Mutations in a minibinder against a fish heat shock protein

The target was heat shock protein, alpha-crystallin-related, b11, from Percomorphaceae.

Target sequence, possibly a single domain: MIESSFNSSDKKVVLVSSSDENHPPENIIDGNTQTFWMSTGMFPQEFIIRFAEATGIAAVTVDSYNVKHLKIEKNNSPNVSHFESVTEKDFERTEGHLQSNVISLNVNSATHLRFIVTSGDKGCGPGCCGQSLWMKVLRDLQT

Starting minibinder sequence: MNKPYFHTRYNIVREPDDPYTKDDEQLLKESIKRQLKILKEYLKWDGLKPEDYVIPFVISVNKKTGTIIIDGYVFLK

Computed backbone of the complex, before any changes:
């Protein structure tokens, strides 16, 4: 089996809630471990990945900084507003060091994935401002 | 002269040759609604009432990349 990675030909980041000019949204899925997207706004922060075709996703690897709680939703319907919850995960506190989490999705088919970071590592919840998160998504093997 | 109380920026990431679709527009509108709701809850938690502020949006397009940028500013009255 050939491992599928996130690249620009089969998927795109179609929306982010905020972004630093020097750490743009494309960094989420560019496959380069030296780049990250950086948020500039309040929690919750979100981004949406659109796949060129409906695809199955067994798991994703998320590399991040300053993430406490992540929710992942999917959409595989004609109405792009119909997202369903897939999973939620609390990340371990790393005191400013890299967080790397493998998250099982077991999604049979989706055209979109929505990632929602609801709170940051320093206990900042919804509506908290002035704290940035850094994130990259690396796709694990499809099943 | 007037400095905003708070500023946030939304991005729609597009490649220059991507067609603009109703799906893209709908995703943007829904995200703006969510972010505006979050911002209003923040302002309420910070002790502000709706009559205390205005929230203008500024829309710009990076014509080189096709990215749509929406800046939301909060100004106190």
């Amino acid at each position: 089996m050939i491992e599928s990675s996130f690249n620009s030909s089969d998927k795109k980041v179609v929306l982010v809630s905020s972004s630093d000019e020097n750490h743009p949204p494309e960094n989420i899925i560019d496959g380069n471990t030296q780049t990250f997207w950086m948020s500039t706004g309040m929690f919750p922060q979100e981004f949406i990945i659109r796949f060129a075709e409906a695809t199955g996703i067994a798991a994703v690897t998320v590399d991040s900084y300053n993430v406490k709680h992540l929710k992942i939703e999917k959409n595989n319907s004609p109405n792009v507003s119909h997202f369903e919850s897939v999973t939620e995960k609390d990340f371990e506190r790393t005191e400013g060091h890299l967080q790397s989490n493998v998250i099982s999705l077991n999604v049979n088919s989706a055209t979109h994935l929505r990632f929602i970071v609801t709170s940051g590592d320093k206990g900042c919840g919804p509506g908290c401002c002035g704290q940035s998160l850094w994130m990259k998504v690396l796709r694990d093997l499809q099943t | 002269m007037n400095k905003p109380y708070f500023h946030t920026r939304y991005n729609i990431v597009r490649e220059p040759d991507d067609p603009y679709t109703k799906d893209d527009e709908q995703l943007l509108k829904e995200s703006i609604k969510r972010q505006l709701k979050i911002l209003k809850e923040y302002l309420k938690w910070d002790g502000l009432k709706p009559e205390d502020y205005v929230i203008p949006f500024v829309i710009s397009v990076n014509k080189k990349t096709g990215t749509i940028i929406i800046d939301g500013y909060v100004f106190l009255k």

All structures and outcomes here were computed by a predictive model, not measured in an assay.

The first candidate carried Glu15Asp, and its predicted binding was about equivalent to that of the baseline, meaning the best design so far, here the starting sequence. In a binder loop, Glu15 had formed a salt bridge with target Lys12, which the shorter aspartate hardly reached. Binder Asp18 gained a salt bridge with target Arg50, which may have compensated. The baseline was unchanged.

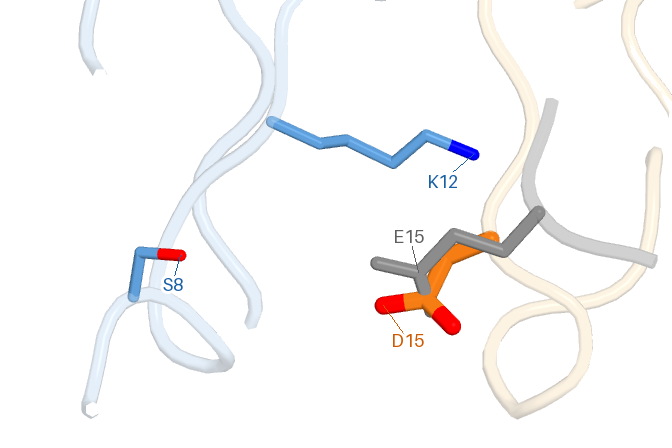
Glu15Asp near target Ser8 and Lys12, with the old side chain in gray, the new one in orange and target residues in blue. Only one of the repeated predictions is pictured each time, with dashes for its possible hydrogen bonds; the description keeps to bonds found in a majority of the models.

The Leu27Lys candidate was expected to bind less avidly than the baseline. Leu27, in the binder's first helix, had rested against target Val80 and Phe83. The lysine variant could not be placed reliably, so its contacts were unknown, but a charged amine was probably a poor match for that nonpolar patch.

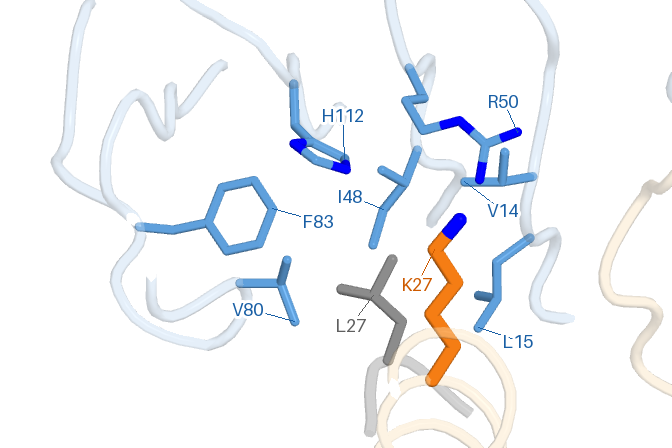
Leu27Lys, laid onto the earlier design's pose, near target Val14, Arg50, Val80 and Phe83.

For Leu27Phe, the computed effect on binding was unfavorable. This mutation kept the position hydrophobic, yet no dependable arrangement emerged to replace leucine's contacts with target Val80 and Phe83. Size and shape therefore seemed to matter too, since a rigid aromatic ring needs more room than leucine.

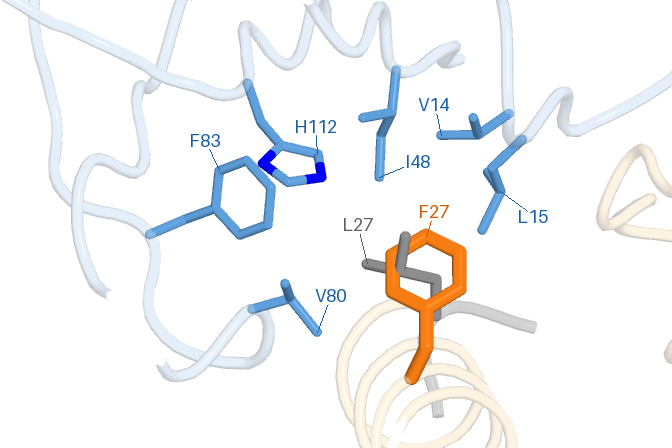
Leu27Phe among target Val14, Leu15, Ile48, Val80 and Phe83.

In models of the complex, the candidate combining Glu15Pro and Leu27His bound less favorably than the baseline. It gave up both the carboxylate that had paired with target Lys12 and the leucine beside target Val80 and Phe83, and its placement was uncertain. The result fitted a preference for leucine at binder position 27, although the two mutations could not be separated.

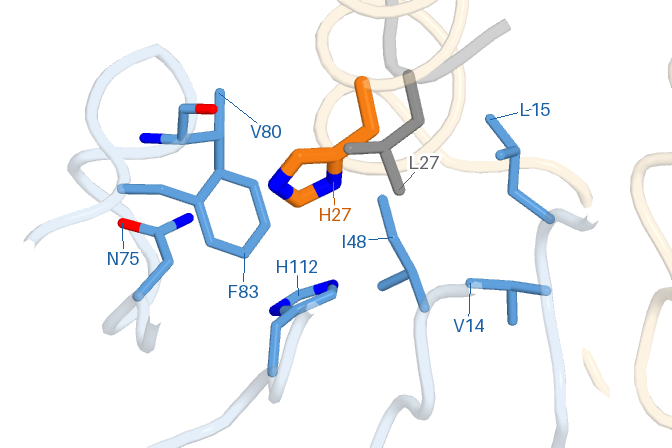
Leu27His near target Val14, Ile48, Val80, Phe83 and His112.

Asp23Glu versus the baseline gave far stronger predicted binding. In the first helix, Asp23 had simply lain against target Val80. Glutamate, longer by one methylene group, kept that contact while forming a salt bridge with target Arg50 and a hydrogen bond to target His112. The charge was the same, so the added reach was the likely advantage.

The binder also shifted on the target. Its Tyr10 now met target Leu15, and its Val13 and Leu27 met target Val14, while the losses included the contact of Leu27 with target Phe83 and the salt bridge from binder Asp18 to target Lys12. Asp23Glu was carried forward as the new baseline.

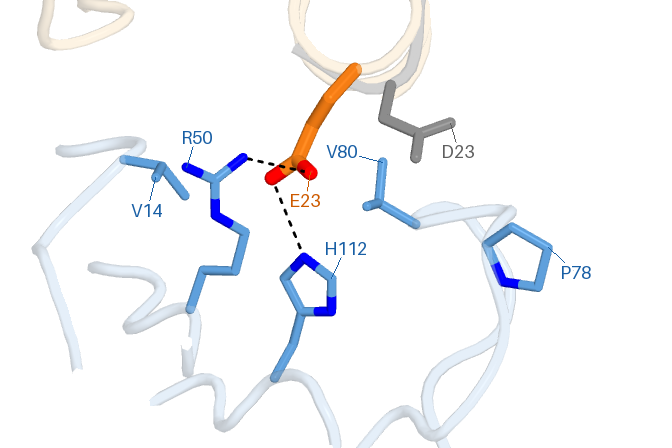
Asp23Glu with target Arg50, Val80 and His112.

The Asn11Lys candidate was predicted to bind far less avidly than this baseline. Asn11, in the binder's first strand, had packed against target Val16 and shared a backbone hydrogen bond with it. Lysine has the same backbone groups, so its long, charged side chain may have disturbed the pairing, but there was no reliable bound structure to confirm this.

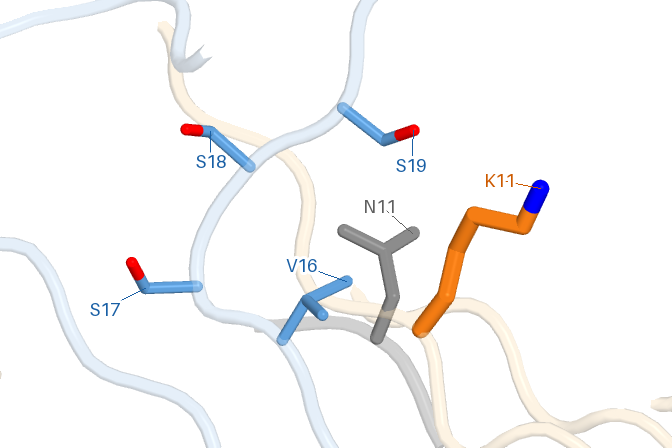
Asn11Lys beside target Val16, Ser17, Ser18 and Ser19.

The joint effect of Lys33Asn and Tyr42Val on modelled binding was unfavorable. Both positions lay in the first helix, where Lys33 had only grazed target Ser81, while Tyr42 had leaned on target Met42 and hydrogen bonded to the backbone of target Phe43. Neither replacement held a steady contact. Valine lacks both the reach and the hydroxyl of tyrosine, a plausible cost, though neither mutation was tested alone.

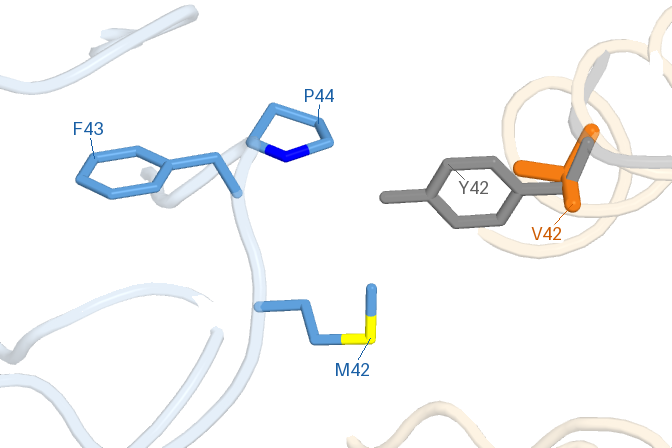
Tyr42Val beside target Met42, Phe43 and Pro44.

Modelled with the target, the Ile12Val candidate bound far less favorably than the baseline. Ile12, in the first strand, had made only glancing contact with target Val14 and Leu15, and the valine variant had no trustworthy placement. Such light contacts did not explain so large a penalty for removing one carbon.

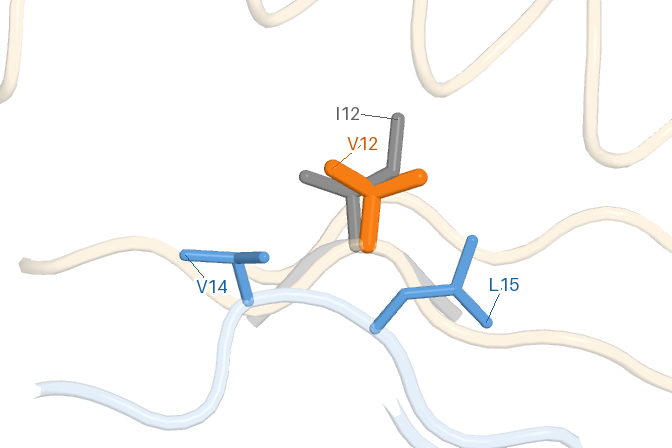
Ile12Val next to target Val14 and Leu15.

Against the baseline, Thr67Tyr was stronger in predicted binding. Thr67, in the binder's third strand, had made no lasting contact, whereas tyrosine reached target Pro25. Aromatic rings often sit well against proline, and this added surface probably helped. Binder Val13 also gained packing against target Val16, although binder Glu15 now lay near the like charge of target Glu26. Thr67Tyr joined Asp23Glu in the baseline.

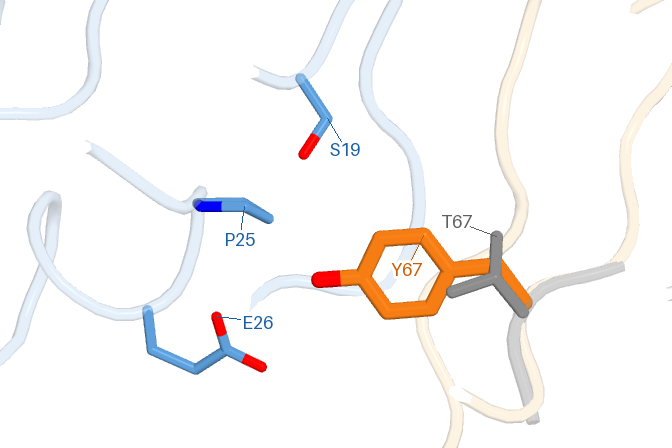
Thr67Tyr with target Ser19, Pro25 and Glu26.

The Glu15His candidate was expected to bind far less avidly than the baseline. Histidine made no steady contact, and removing a negative charge near target Glu26 should, if anything, have eased repulsion, so the local contacts did not explain the result. Elsewhere, binder Asn11 lost its packing against target Val16 and binder Glu30 lost a salt bridge with target Arg114, suggesting an indirect effect.

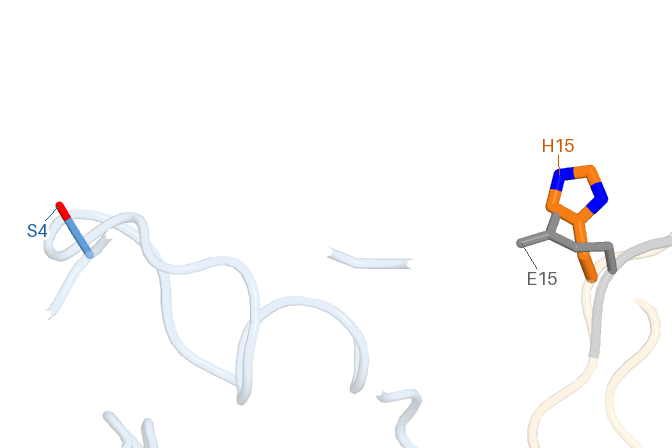
Glu15His with target Ser4.

Together, Glu30His and Arg34Pro had an unfavorable effect on computed binding. These residues of the first helix had formed salt bridges, Glu30 with target Arg114 and Arg34 with target Glu46, and their replacements only brushed the surface. Proline also lacks the backbone hydrogen bond donor that a helix normally uses. Either lost charge pairing or a distorted helix could have contributed.

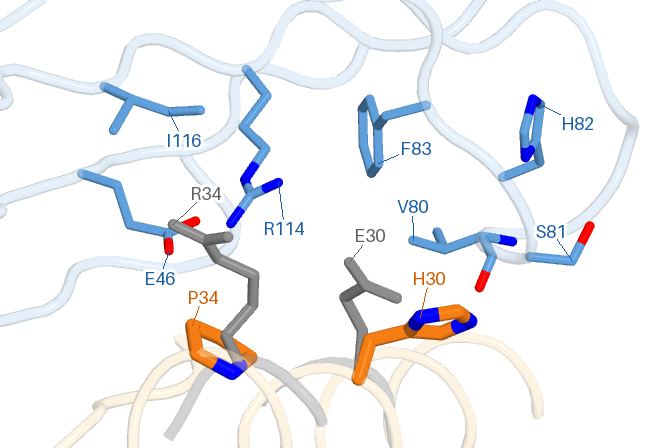
Glu30His and Arg34Pro near target Glu46, Val80, Ser81 and Arg114.

In the predicted complex, the candidate with Glu15Met and Tyr42Leu bound far less favorably than the baseline. Met15 made no stable contact. Tyr42 had touched target Met42, Pro126 and Gly127 and hydrogen bonded to the target's Phe43 backbone, whereas leucine merely skimmed Gly127. The binder shifted, and its Tyr10 lost contacts with target Leu15, Ser17 and Glu46. Both mutated positions had featured in earlier losses, so the blame could not be assigned to one.

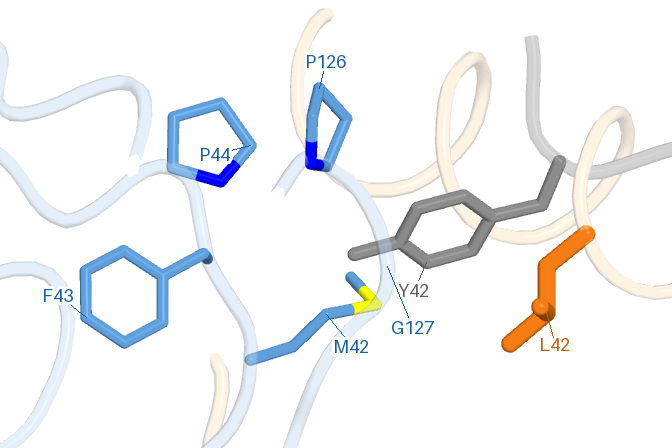
Tyr42Leu near target Met42, Phe43, Pro126 and Gly127.

Ser31Ile versus the baseline gave far weaker predicted binding. Ser31, in the first helix, had scarcely touched target Leu15, and isoleucine packed against it. An added hydrophobic contact was thus no guarantee of improvement. One possible reading was that the helix sat too close to the target here to accept a larger side chain comfortably.

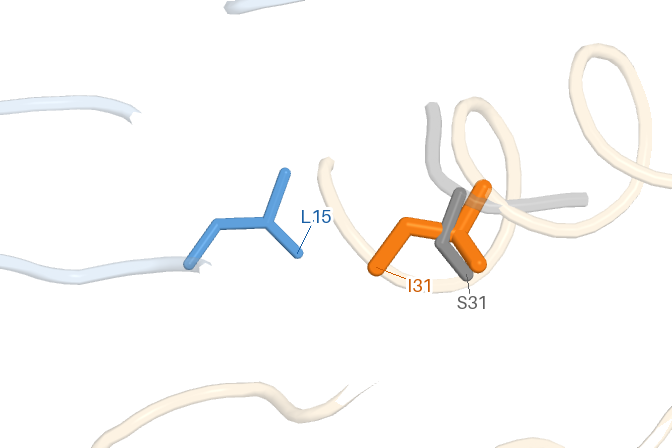
Ser31Ile beside target Leu15.

The candidate pairing Val13Leu with Ser31Ile was predicted to bind far less avidly than the baseline. In the binder loop, Leu13 kept the backbone hydrogen bond with target Val14 and the packing against target Val14 and Pro25, but exchanged target Val16 for the target's own Val13. Ile31 again met target Leu15. Since Ser31Ile alone had caused a large loss, this showed only that Val13Leu did not rescue it.

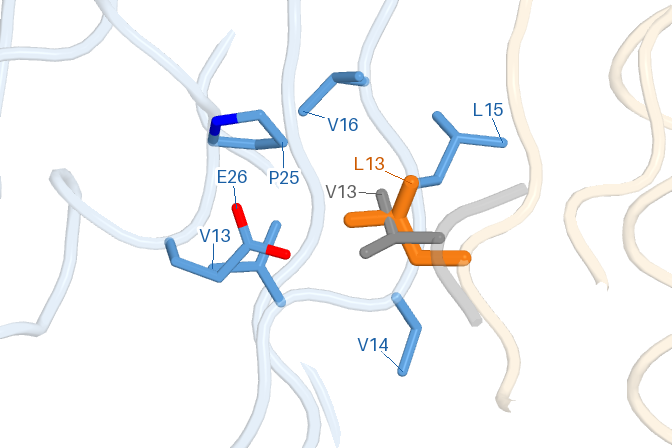
Binder Val13Leu among target Val13, Val14, Val16 and Pro25.

For Lys33Leu with Tyr67Ile, the predicted effect on binding was unfavorable. Leu33 lost lysine's faint contact with target Ser81, Ile67 lost tyrosine's packing against target Pro25, and binder Val13 no longer packed against target Val16. This reversed contacts gained with Thr67Tyr and was consistent with a useful role for the ring, though Lys33Leu may also have mattered.

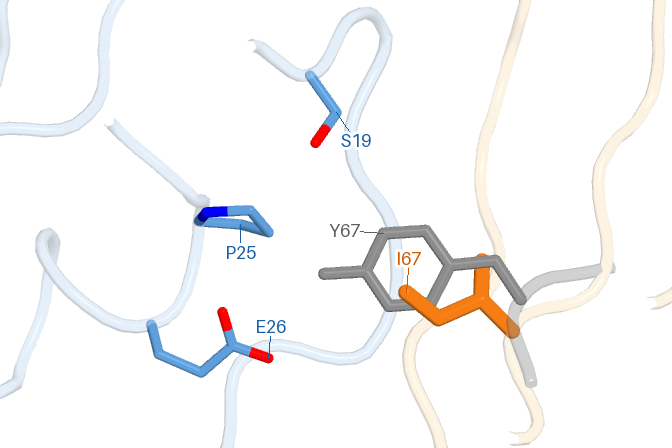
Tyr67Ile near target Ser19, Pro25 and Glu26.

When the complex was modelled, the candidate carrying Ser31Leu and Lys64Asn bound far less favorably than the baseline. Leu31 packed against target Leu15, as isoleucine had. In a binder loop, Asn64 lost the salt bridge that lysine had made with target Glu21, and binder Glu30 also parted from target Arg114. Crowding at position 31 and lost charge pairing were both plausible causes.

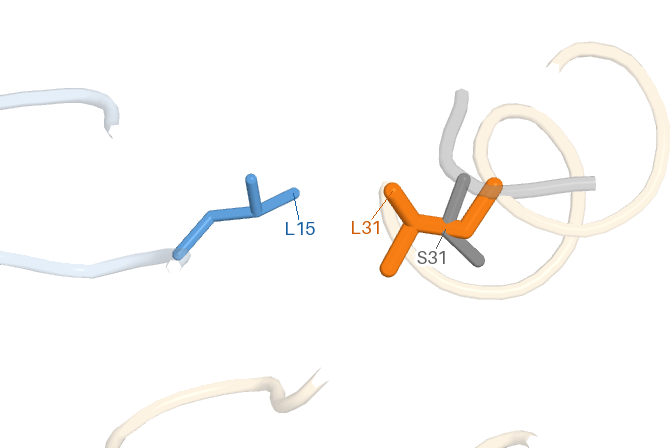
Ser31Leu next to target Leu15.

Compared with the baseline, Ser31Arg was far weaker in computed binding. Arginine reached target Leu15 and formed a salt bridge with target Glu46, but it also approached the positive charge of target Arg114. Farther along the helix, Ile38 lost its packing against target Pro44, as did Tyr42 against target Met42. Larger residues at position 31 had now fared badly whether nonpolar or charged, which pointed to limited space.

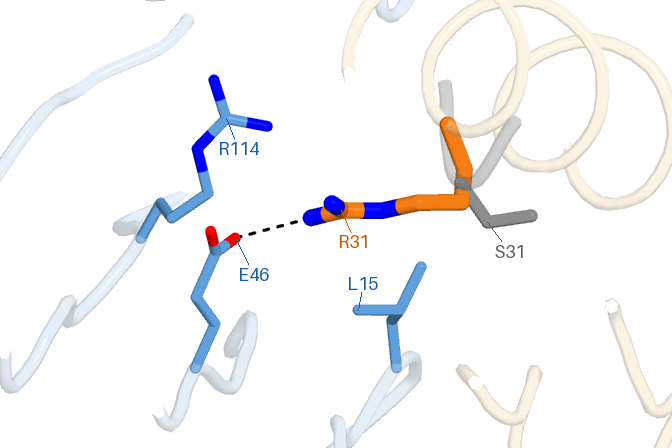
Ser31Arg with target Leu15, Glu46 and Arg114.

The Arg34Gly candidate was expected to bind less avidly than the baseline. Arginine had packed against target Glu46 and formed a salt bridge with it, while glycine made no steady contact. That pairing seemed to outweigh any repulsion between Arg34 and target Arg114. However, glycine, like the proline tried earlier, is a poor helix former, so helix stability offered a second explanation.

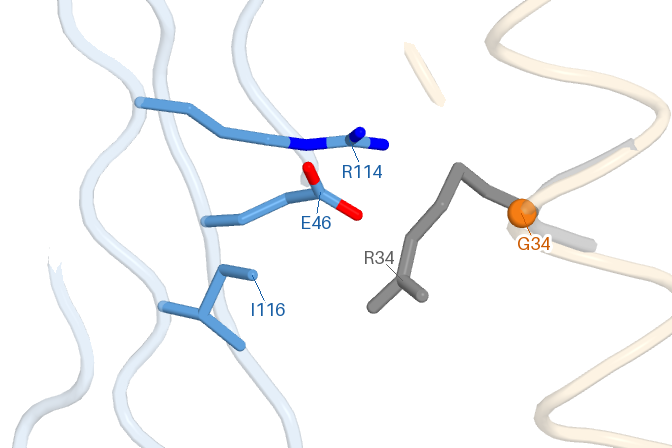
Arg34Gly near target Glu46, Arg114 and Ile116.

The combined effect of Glu30Ser and Leu76Lys on predicted binding was favorable. Ser30 gave up the salt bridge with target Arg114 and only lightly touched target Ser81, while position 76, in a binder loop, had no steady target contact before or after. Binder Gln26 gained packing against target Asn79, and binder Tyr42 lost it against target Gly127. These contacts did not readily explain the gain, and neither mutation could be credited alone. Both were kept.

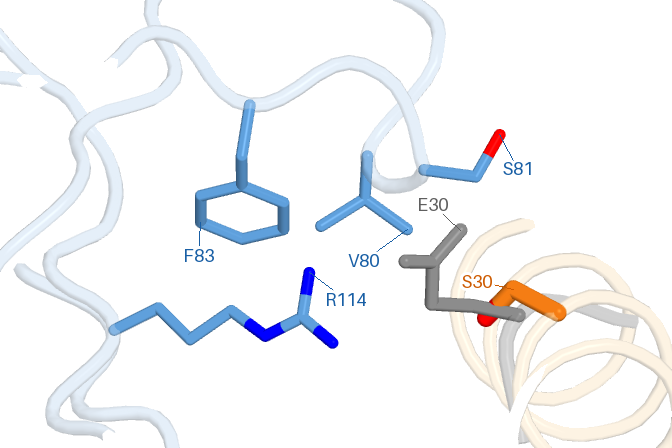
Glu30Ser near target Val80, Ser81, Phe83 and Arg114.

This candidate was the best overall. It carried Asp23Glu, Glu30Ser, Thr67Tyr and Leu76Lys, had a confidently modelled interface, and was predicted to bind far better than the starting design.

Final minibinder sequence: MNKPYFHTRYNIVREPDDPYTKEDEQLLKSSIKRQLKILKEYLKWDGLKPEDYVIPFVISVNKKTGYIIIDGYVFKK

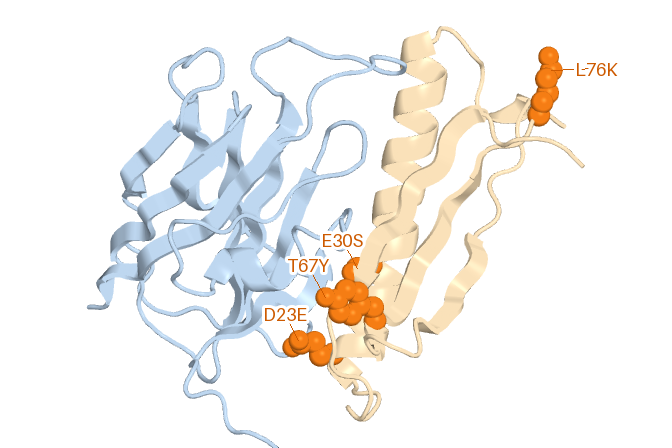
The whole final complex, with the target in pale blue, the binder in pale orange and the side chains that differ from the start as orange spheres.

Taken together, the predictions favored a binder that engaged this target with both a strand and a helix. Along the first strand and its following loop, binder Asn11 and Val13 made backbone hydrogen bonds with target Val16 and Val14, while binder Tyr10 lay against target Leu15 and Ser17 and hydrogen bonded to target Glu46. On the third strand, the models preferred tyrosine at position 67, which covered target Pro25 and, in the final design, hydrogen bonded to target Glu26.

On the binder's helix, the predictions favored an acid long enough to reach target Arg50 and His112 at position 23, leucine against target Val14 and Val80 at 27, a small serine at 31, and arginine paired with target Glu46 at 34. Binder Ile38, Tyr42 and Trp45 extended the interface over target Pro44, Met42 and Pro126, though the support for Tyr42 came only from double mutations and the other two were never varied. The salt bridge from position 30 appeared dispensable, at least alongside Leu76Lys.

The predictions argued against lysine or a ring at binder position 27, added bulk at 31, helix breakers at 34 and lysine at 11. They also disfavored Ile12Val and Glu15His, so even a residue with few or unpromising contacts was not necessarily free to change.